Researcher: The target is the Surface-adhesin protein E-like domain-containing protein from Gemmatimonadota.

Target sequence: MRAHHLLALLPLLAGASASAQTKGKSTAQPRWLEIGKTVVGNPVYLDRRTMTTKGGIITATLRVAFVKPVRTARGELTSSRTIIMVDCAKRELAVKENWYYHDEKANRVYEHKVVGQPGFAKAFEGSMQGVAVAHLCAR
Starting nanobody: QVQLVESGGGLVQPGGSLRLSCAASRSISGFAAAGWYRQAPGKERESVASHVRGKAPKYADSVKGRFTISRDNAKNTVYLQMNSLKPEDTAVYYCTTLFSQIDFQSWGQGTQVTVSS

Modelled complex:
């Protein structure tokens, strides 16, 4: 007469599909939201603080950071900013204003252009404008 | 600044062919993307052909099988071969490019294509 006790049955958990929903509460505290990268790998940021919509047209400011500074005869470019208007019904955008910077934090501007009569047009997939349309007009 | 110059436009009969060229000014990086747009009188500018490096070219339905975009990165030149031309292809044709280092999309000044019998 010999008694042996043990072992605890470990039930194998049947795999329930776990839909883990991470509820991230992102405030608009970061001014610059990364919305994608250009075809050459430069990150594109959206200024969420100043974005407006009027008459079905989105007006927004984009910033592009250059992963490699661009050398010119007058020094290096490190970033750009561009004010755009987007028509999501047509998936087109217009450029209102553009800056290229030597040093954006110091407000050292290499070039600034104001477009007097902005025209709506398609943009290349992989351009900063194409990244913006894809993000702003998603669905 | 880099400038784009289109050439190769002109008057051609229906069924004819033209090759458009778009040359960048000197000393640029290679193109990450290129495209051709056109604008007929009284109409909006429309995409004709585009090519992003590493992807298949895209064409407007109205030109598929007739038009071919190509590029020569060593010459900083983009081409549009236009075959089987129709009167509805009459427009000013604009090239555009994306310069890879600064993500700058530049436009040419346009070249007229007229297809008439």
């Amino acid at each position: 007469m010999r008694a042996h006790h043990l072992l605890a049955l470990l039930p194998l958990l049947a795999g329930a599909s776990a839909s883990a929903q991470t509820k991230g509460k992102s405030t608009a505290q970061p001014r610059w939201l990364e919305i994608g990268k250009t075809v050459v790998g430069n990150p594109v940021y959206l200024d969420r603080r100043t974005m407006t919509t009027k008459g079905g047209i989105i007006t927004a400011t984009l910033r592009v950071a250059f992963v490699k500074p661009v050398r010119t005869a007058r020094g290096e470019l490190t970033s750009s900013r561009t004010i755009i208007m987007v028509d999501c019904a047509k998936r087109e955008l217009a450029v209102k204003e553009n800056w290229y910077y030597h040093d954006e934090k110091a407000n050292r501007v290499y070039e600034h252009k104001v477009v007097g009569q902005p025209g709506f047009a398609k943009a290349f997939e992989g351009s900063m404008q194409g990244v913006a349309v894809a993000h702003l007009c998603a669905r | 600044q880099v400038q784009l110059v289109e050439s190769g436009g002109g008057l051609v009969q229906p069924g004819g062919s033209l090759r458009l060229s778009c040359a960048a000014s000197r000393s640029i990086s290679g193109f990450a993307a290129a495209g051709w747009y056109r604008q007929a009188p009284g109409k909006e500018r429309e995409s004709v052909a585009s090519h992003v490096r590493g992807k298949a070219p895209k064409y407007a339905d109205s030109v598929k099988g007739r038009f071919t975009i190509s590029r020569d990165n060593a010459k900083n030149t983009v081409y549009l071969q236009m075959n089987s031309l129709k009167p509805e292809d009459t427009a000013v044709y604009y090239c555009t490019t994306l310069f890879s280092q600064i993500d700058f999309q530049s436009w040419g000044q346009g070249t007229q294509v007229t297809v008439s019998s």

Everything discussed here, structures and rankings alike, is computed from predicted complexes judged at the binding interface, not measured. In round 1, counting residues straight along each chain, the mutations are V52->K in CDR2 and F104->K in CDR3. How does the pair fare against the starting design?

Modeller: It ranks worse, so the starting design remains the current lead. Before the change, V52 only grazes the target's E125 and F104 only grazes its Y100. With both lysines in, the model doesn't settle on a reliable placement, so no new contacts can be read. Lysine's charge could suit E125, but at 104 it replaces an aromatic ring, which may cost more. The pair can't be separated.

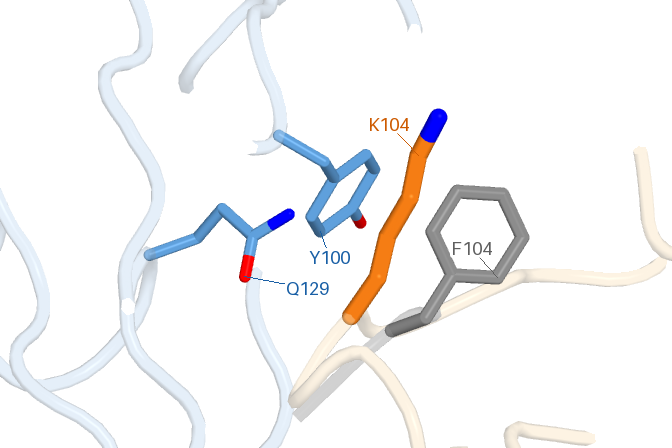
Close-up of F104->K, with the old side chain in gray, the new one in orange and the target's Y100 and Q129 in blue. Here and below, any dashes link polar atoms that lie close in one sampled model; some don't hold up in repeat predictions, and the text doesn't count them.

Researcher: Round 2 is a single mutation in CDR3, I102->R. What does it do?

Modeller: Almost nothing to the ranking, which comes out about level, and the current lead stays. I102 rests against the target's V70. R102 lies against Y100 instead and forms a salt bridge with E111, while the binder's neighbouring Q101 takes up the contact with V70. A plausible reading is that the new charge pairing roughly pays for the lost greasy contact.

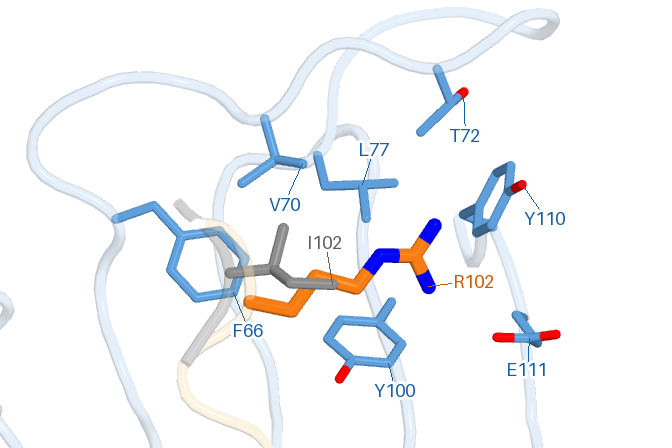
Close-up of I102->R with the target's F66, V70, T72, L77, Y100, Y110 and E111.

Researcher: Round 3 combines I28->L and A33->I in CDR1 with Q101->L and D103->G in CDR3. Better or worse?

Modeller: This set ranks better and becomes the current lead. L28 gains a light touch on the target's V70, and I33 keeps A33's contact with F124 using a larger side chain. L101 now packs against V70, and its backbone hydrogen-bonds to N42. D103 gave up hydrogen bonds to T38 and N42, but G103 pairs backbone to backbone with M128. I102 also reaches F66, and Q105 reaches A123. There are losses too: the binder's Y37 drops its hydrogen bond to the backbone of K122, and K55 its salt bridge with E125. The added nonpolar contact probably helps, though no single mutation can take the credit.

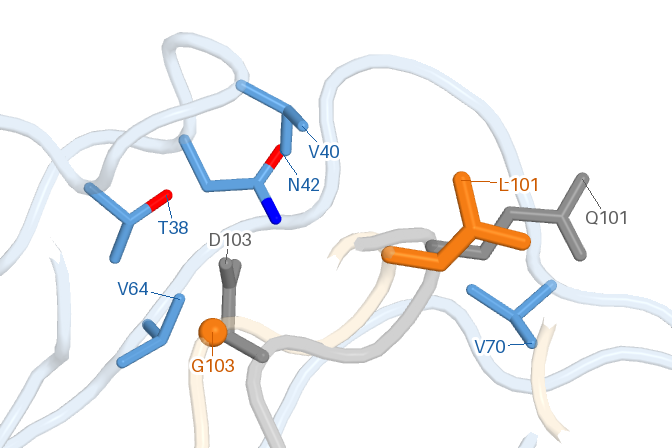
Close-up of D103->G and Q101->L with the target's T38, V40, N42, V64 and V70.

Researcher: Round 4 tests that glycine alone, with G103->N. Does a polar side chain work there?

Modeller: It ranks far worse, and the current lead is unchanged. G103 makes its backbone pairing with the target's M128; with N103 the predicted placement is no longer dependable. Since this is the only change, the drop belongs to it. The likely reason is size: any side chain here may crowd a spot where the lead has none.

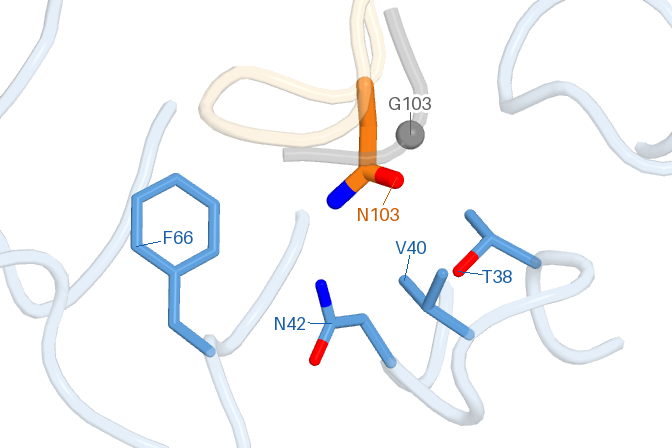
Close-up of G103->N with the target's T38, V40, N42 and F66.

Researcher: Round 5 makes four mutations: G35->E in CDR1, and T96->V, L98->P and S100->V in CDR3. What happens?

Modeller: The combination falls far below the current lead, which stays. In the lead, T96 and L98 both pack on the target's F124, with L98 also covering G126 and S127. G35 just brushes F124, and S100 just brushes V40. None of the replacements has a trustworthy position. E35 would bring a negative charge towards an aromatic ring, which may hurt, but the four can't be told apart.

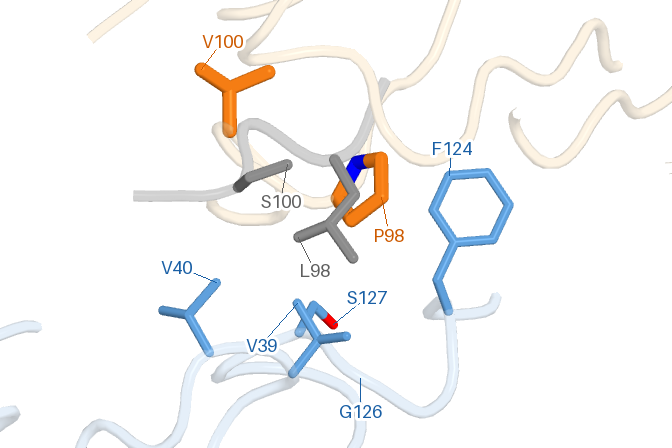
Close-up of L98->P and S100->V, laid onto the earlier design's pose, with the target's V39, V40, F124, G126 and S127.

Researcher: In round 6 the mutations are I33->M in CDR1, with L101->P, I102->D and F104->D in CDR3. How do they rank?

Modeller: Far worse, so the current lead holds. I33 sits on the target's F124, L101 on V70, I102 among F66, V70 and Y100, and F104 against V95 and M128. The prediction gives no firm pose for the variant. Two aspartates put negative charge where the lead makes mostly nonpolar contacts, a likely problem. Which mutation does the most damage remains open.

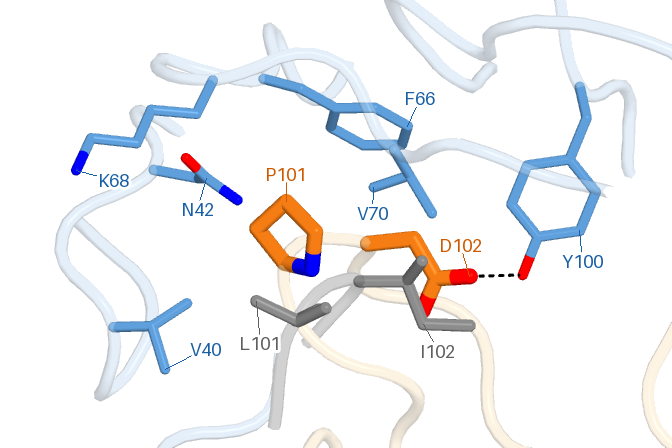
Close-up of I102->D and L101->P with the target's V40, N42, F66, K68, V70 and Y100.

Researcher: Round 7 is gentler on paper: G103->A and F104->L, both in CDR3. Does the current lead tolerate them?

Modeller: Not well. The pair ranks worse and isn't kept. G103 holds the backbone pairing with the target's M128, and F104 packs on V95 and M128; neither replacement can be placed with confidence. Alanine adds only a little bulk and leucine stays nonpolar but loses the ring, so either small change could matter. The round doesn't show which.

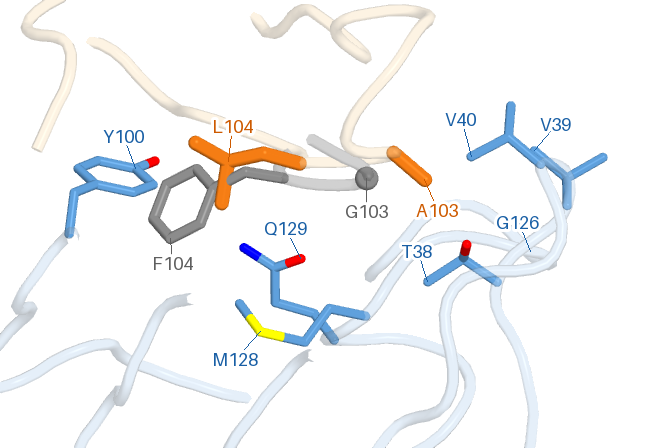
Close-up of G103->A and F104->L with the target's T38, V39, V40, Y100, G126, M128 and Q129.

Researcher: Round 8 pairs S100->A with Q105->F, again in CDR3. What does the aromatic ring at 105 do?

Modeller: The double mutant ranks far worse, leaving the current lead in place. S100 has only a faint contact with the target's V40. Q105 is much busier: it packs on A123 and F124, its side chain hydrogen-bonds to the backbone of F124, and its own backbone hydrogen-bonds to Q129. The variant's contacts can't be read reliably. Phenylalanine has no polar group to replace glutamine's side-chain hydrogen bond, a reasonable suspect, though S100->A came along with it.

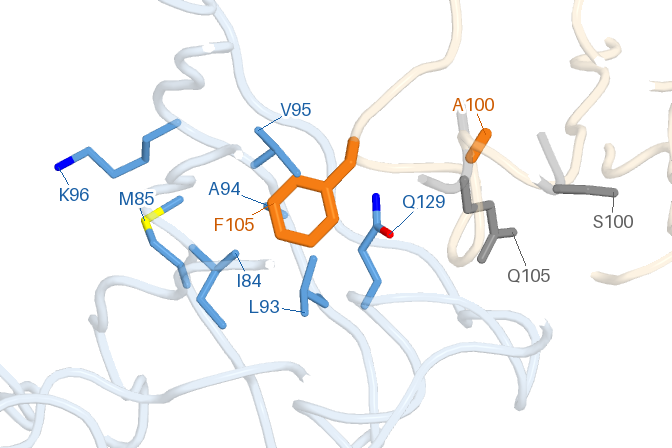
Close-up of Q105->F and S100->A, laid onto the earlier design's pose, with the target's I84, M85, L93, A94, V95, K96 and Q129.

Researcher: Round 9 has one mutation, T96->H in CDR3. Could a ring there suit the target's F124?

Modeller: The prediction says no: it ranks far worse, and the current lead stands. T96 packs on F124 as a small side chain, whereas H96 leaves the complex without a clear pose. As a lone change, it carries the whole loss. Histidine's greater bulk is the simplest explanation, but the contacts can't confirm it.

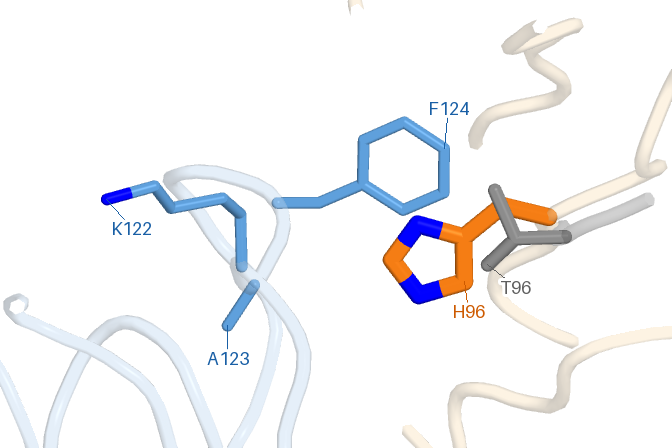
Close-up of T96->H with the target's K122, A123 and F124.

Researcher: Round 10 takes R26->Y in CDR1 together with T96->I, S100->H and I102->H in CDR3. Where does it land?

Modeller: It ranks worse than the current lead, which is kept. R26 lightly touches the target's T72 and Y110, and S100 lightly touches V40. T96 and I102 do more, packing on F124 and on the F66, V70 and Y100 group respectively. Those contacts can't be traced in the variant. Bulkier side chains at 96 and 100 may crowd the interface, but four simultaneous changes leave the cause unresolved.

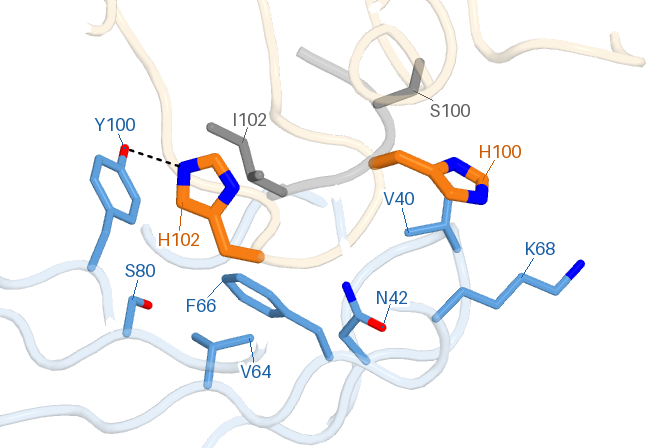
Close-up of I102->H and S100->H with the target's V40, N42, V64, F66, K68, S80 and Y100.

Researcher: Round 11 changes L101->I and G103->R in CDR3. Is a long, charged side chain acceptable at 103?

Modeller: The pair ranks far worse, so the current lead carries on. L101 packs on the target's V70 and its backbone hydrogen-bonds to N42, while G103 pairs with the backbone of M128. No dependable arrangement emerges with I101 and R103. Isoleucine is a mild swap for leucine, so arginine's bulk is the likelier culprit, but that is an inference, not an isolated result.

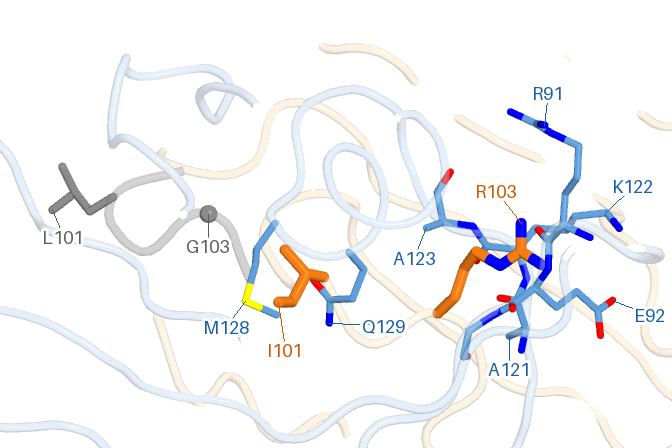
Close-up of L101->I and G103->R, laid onto the earlier design's pose, with the target's R91, E92, L93, A121, K122, A123, M128 and Q129.

Researcher: Round 12 goes back to CDR2 with V52->R on its own. What does arginine do there?

Modeller: It ranks far better and becomes the current lead. V52 has no lasting contact with the target in the previous lead; R52 makes light contact with V39 and E125. Its positive charge near the negative E125 probably helps. Even so, such slight contacts don't fully explain so large a gain.

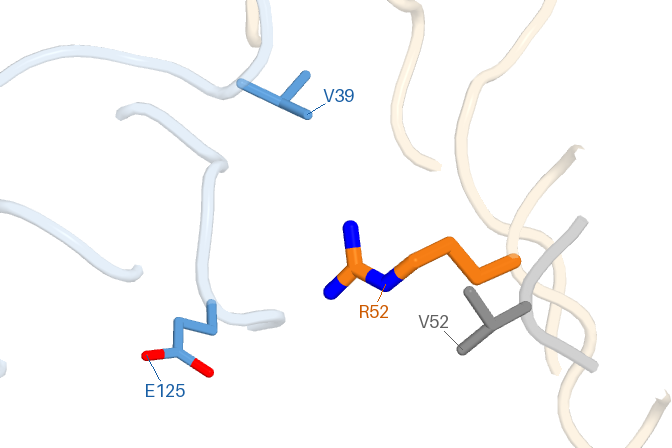
Close-up of V52->R with the target's V39 and E125.

Researcher: Round 13 includes R52->K, which keeps the charge, alongside A34->Y in CDR1 and L98->F and Q105->W in CDR3. Does it hold up?

Modeller: No, it ranks far worse, and R52 stays in the current lead. A34 skims the target's F124, L98 packs on S127, and Q105 has its packing on A123 and F124 plus hydrogen bonds to F124's backbone and to Q129. The new side chains have no reliable placement. Three of them are much larger than what they replace, so crowding is a fair guess. Lysine at 52 can't be judged from this mixture.

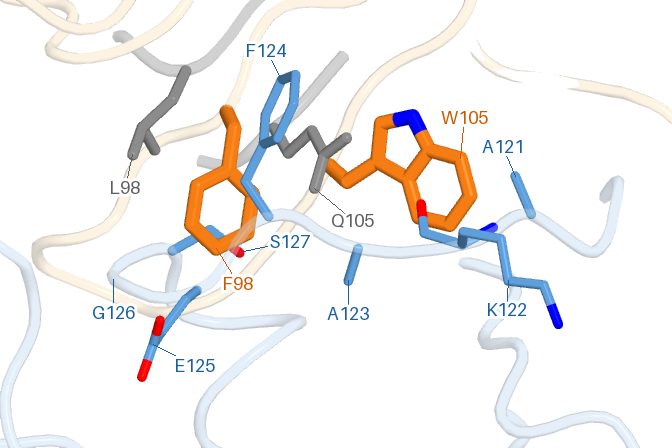
Close-up of Q105->W and L98->F, laid onto the earlier design's pose, with the target's A121, K122, A123, F124, E125, G126 and S127.

Researcher: Round 14 makes two CDR3 positions more polar, L101->Q and I102->T. What is the result?

Modeller: The pair ranks better, giving a new current lead. Q101 keeps both of L101's contacts, packing on the target's V70 and hydrogen-bonding to N42 through its backbone. T102 likewise still packs on F66, V70 and Y100. Elsewhere, the side chain of R52 now hydrogen-bonds to the backbone of E125. That firmer contact may contribute, but the two mutations' shares can't be separated.

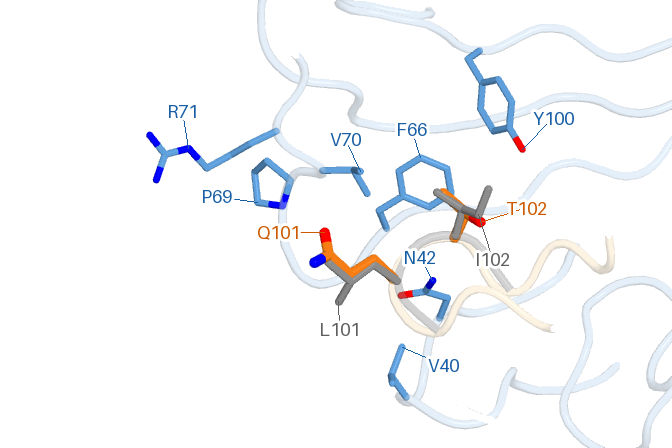
Close-up of I102->T and L101->Q with the target's V40, N42, F66, P69, V70, R71 and Y100.

Researcher: Round 15 combines A32->L in CDR1, R52->E in CDR2, and F99->L and Q105->N in CDR3. How does it compare?

Modeller: It ranks worse, so the current lead is retained. Here the new contacts can be read. L32 still packs on the target's V39, but E52 loses R52's hydrogen bond to E125, and L99 loses F99's faint touch on V70. N105 keeps its hydrogen bonds to F124 and Q129 yet no longer packs on A123. Y37 also lets go of F124, and E44 loses its salt bridge with K90. Negative E52 near negative E125 is a likely liability, though not a proven sole cause.

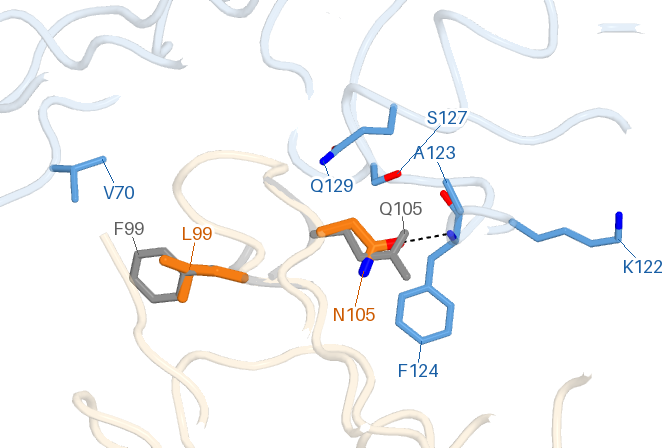
Close-up of Q105->N and F99->L with the target's V70, K122, A123, F124, S127 and Q129.

Researcher: Which design stands at the end, and what does it say about this target?

Modeller: The round 14 design is the overall best, and it ranks far better than the start. It differs at five positions: I28->L, A33->I, V52->R, I102->T and D103->G. Position 101 ends as the glutamine it began with.

Final design: QVQLVESGGGLVQPGGSLRLSCAASRSLSGFAIAGWYRQAPGKERESVASHRRGKAPKYADSVKGRFTISRDNAKNTVYLQMNSLKPEDTAVYYCTTLFSQTGFQSWGQGTQVTVSS

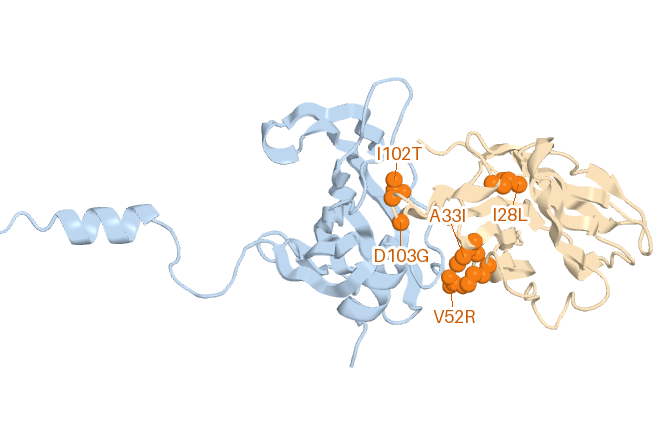
The whole final complex, with the target in pale blue, the binder in pale orange and the side chains that differ from the start as orange spheres.

Researcher: So what does this target want from a binder?

Modeller: The predictions favor a CDR3 that fits closely, with small or nonpolar side chains at set places. The clearest case is 103, where glycine pairs with the target's M128: asparagine alone ranks far worse, and alanine and arginine also lose ground, though in company. At 96, threonine suits F124; histidine alone ranks far worse, while valine and isoleucine fail only within larger sets.

Position 105 appears to want glutamine, which combines packing with hydrogen bonds around F124 and Q129. F104 looks worth keeping as an aromatic against V95 and M128, and L98 as a nonpolar contact near F124. Every replacement tried at these three ranks worse, but always alongside other mutations.

Positions 101 and 102 are more forgiving. Either leucine or glutamine at 101 can pack on V70 while the backbone reaches N42. At 102, isoleucine and threonine both pack on F66, V70 and Y100, and arginine held level in the starting design; aspartate and histidine appear only in losing combinations.

Outside CDR3, arginine at 52 is the best-supported choice, facing E125. Glutamate there is best avoided on charge grounds, and lysine remains untested alone. Isoleucine at 33 offers F124 a nonpolar surface, while framework E44 pairs with K90. Above all, the predictions favor avoiding extra bulk at 96 and 103, and changing one position at a time when the cause matters.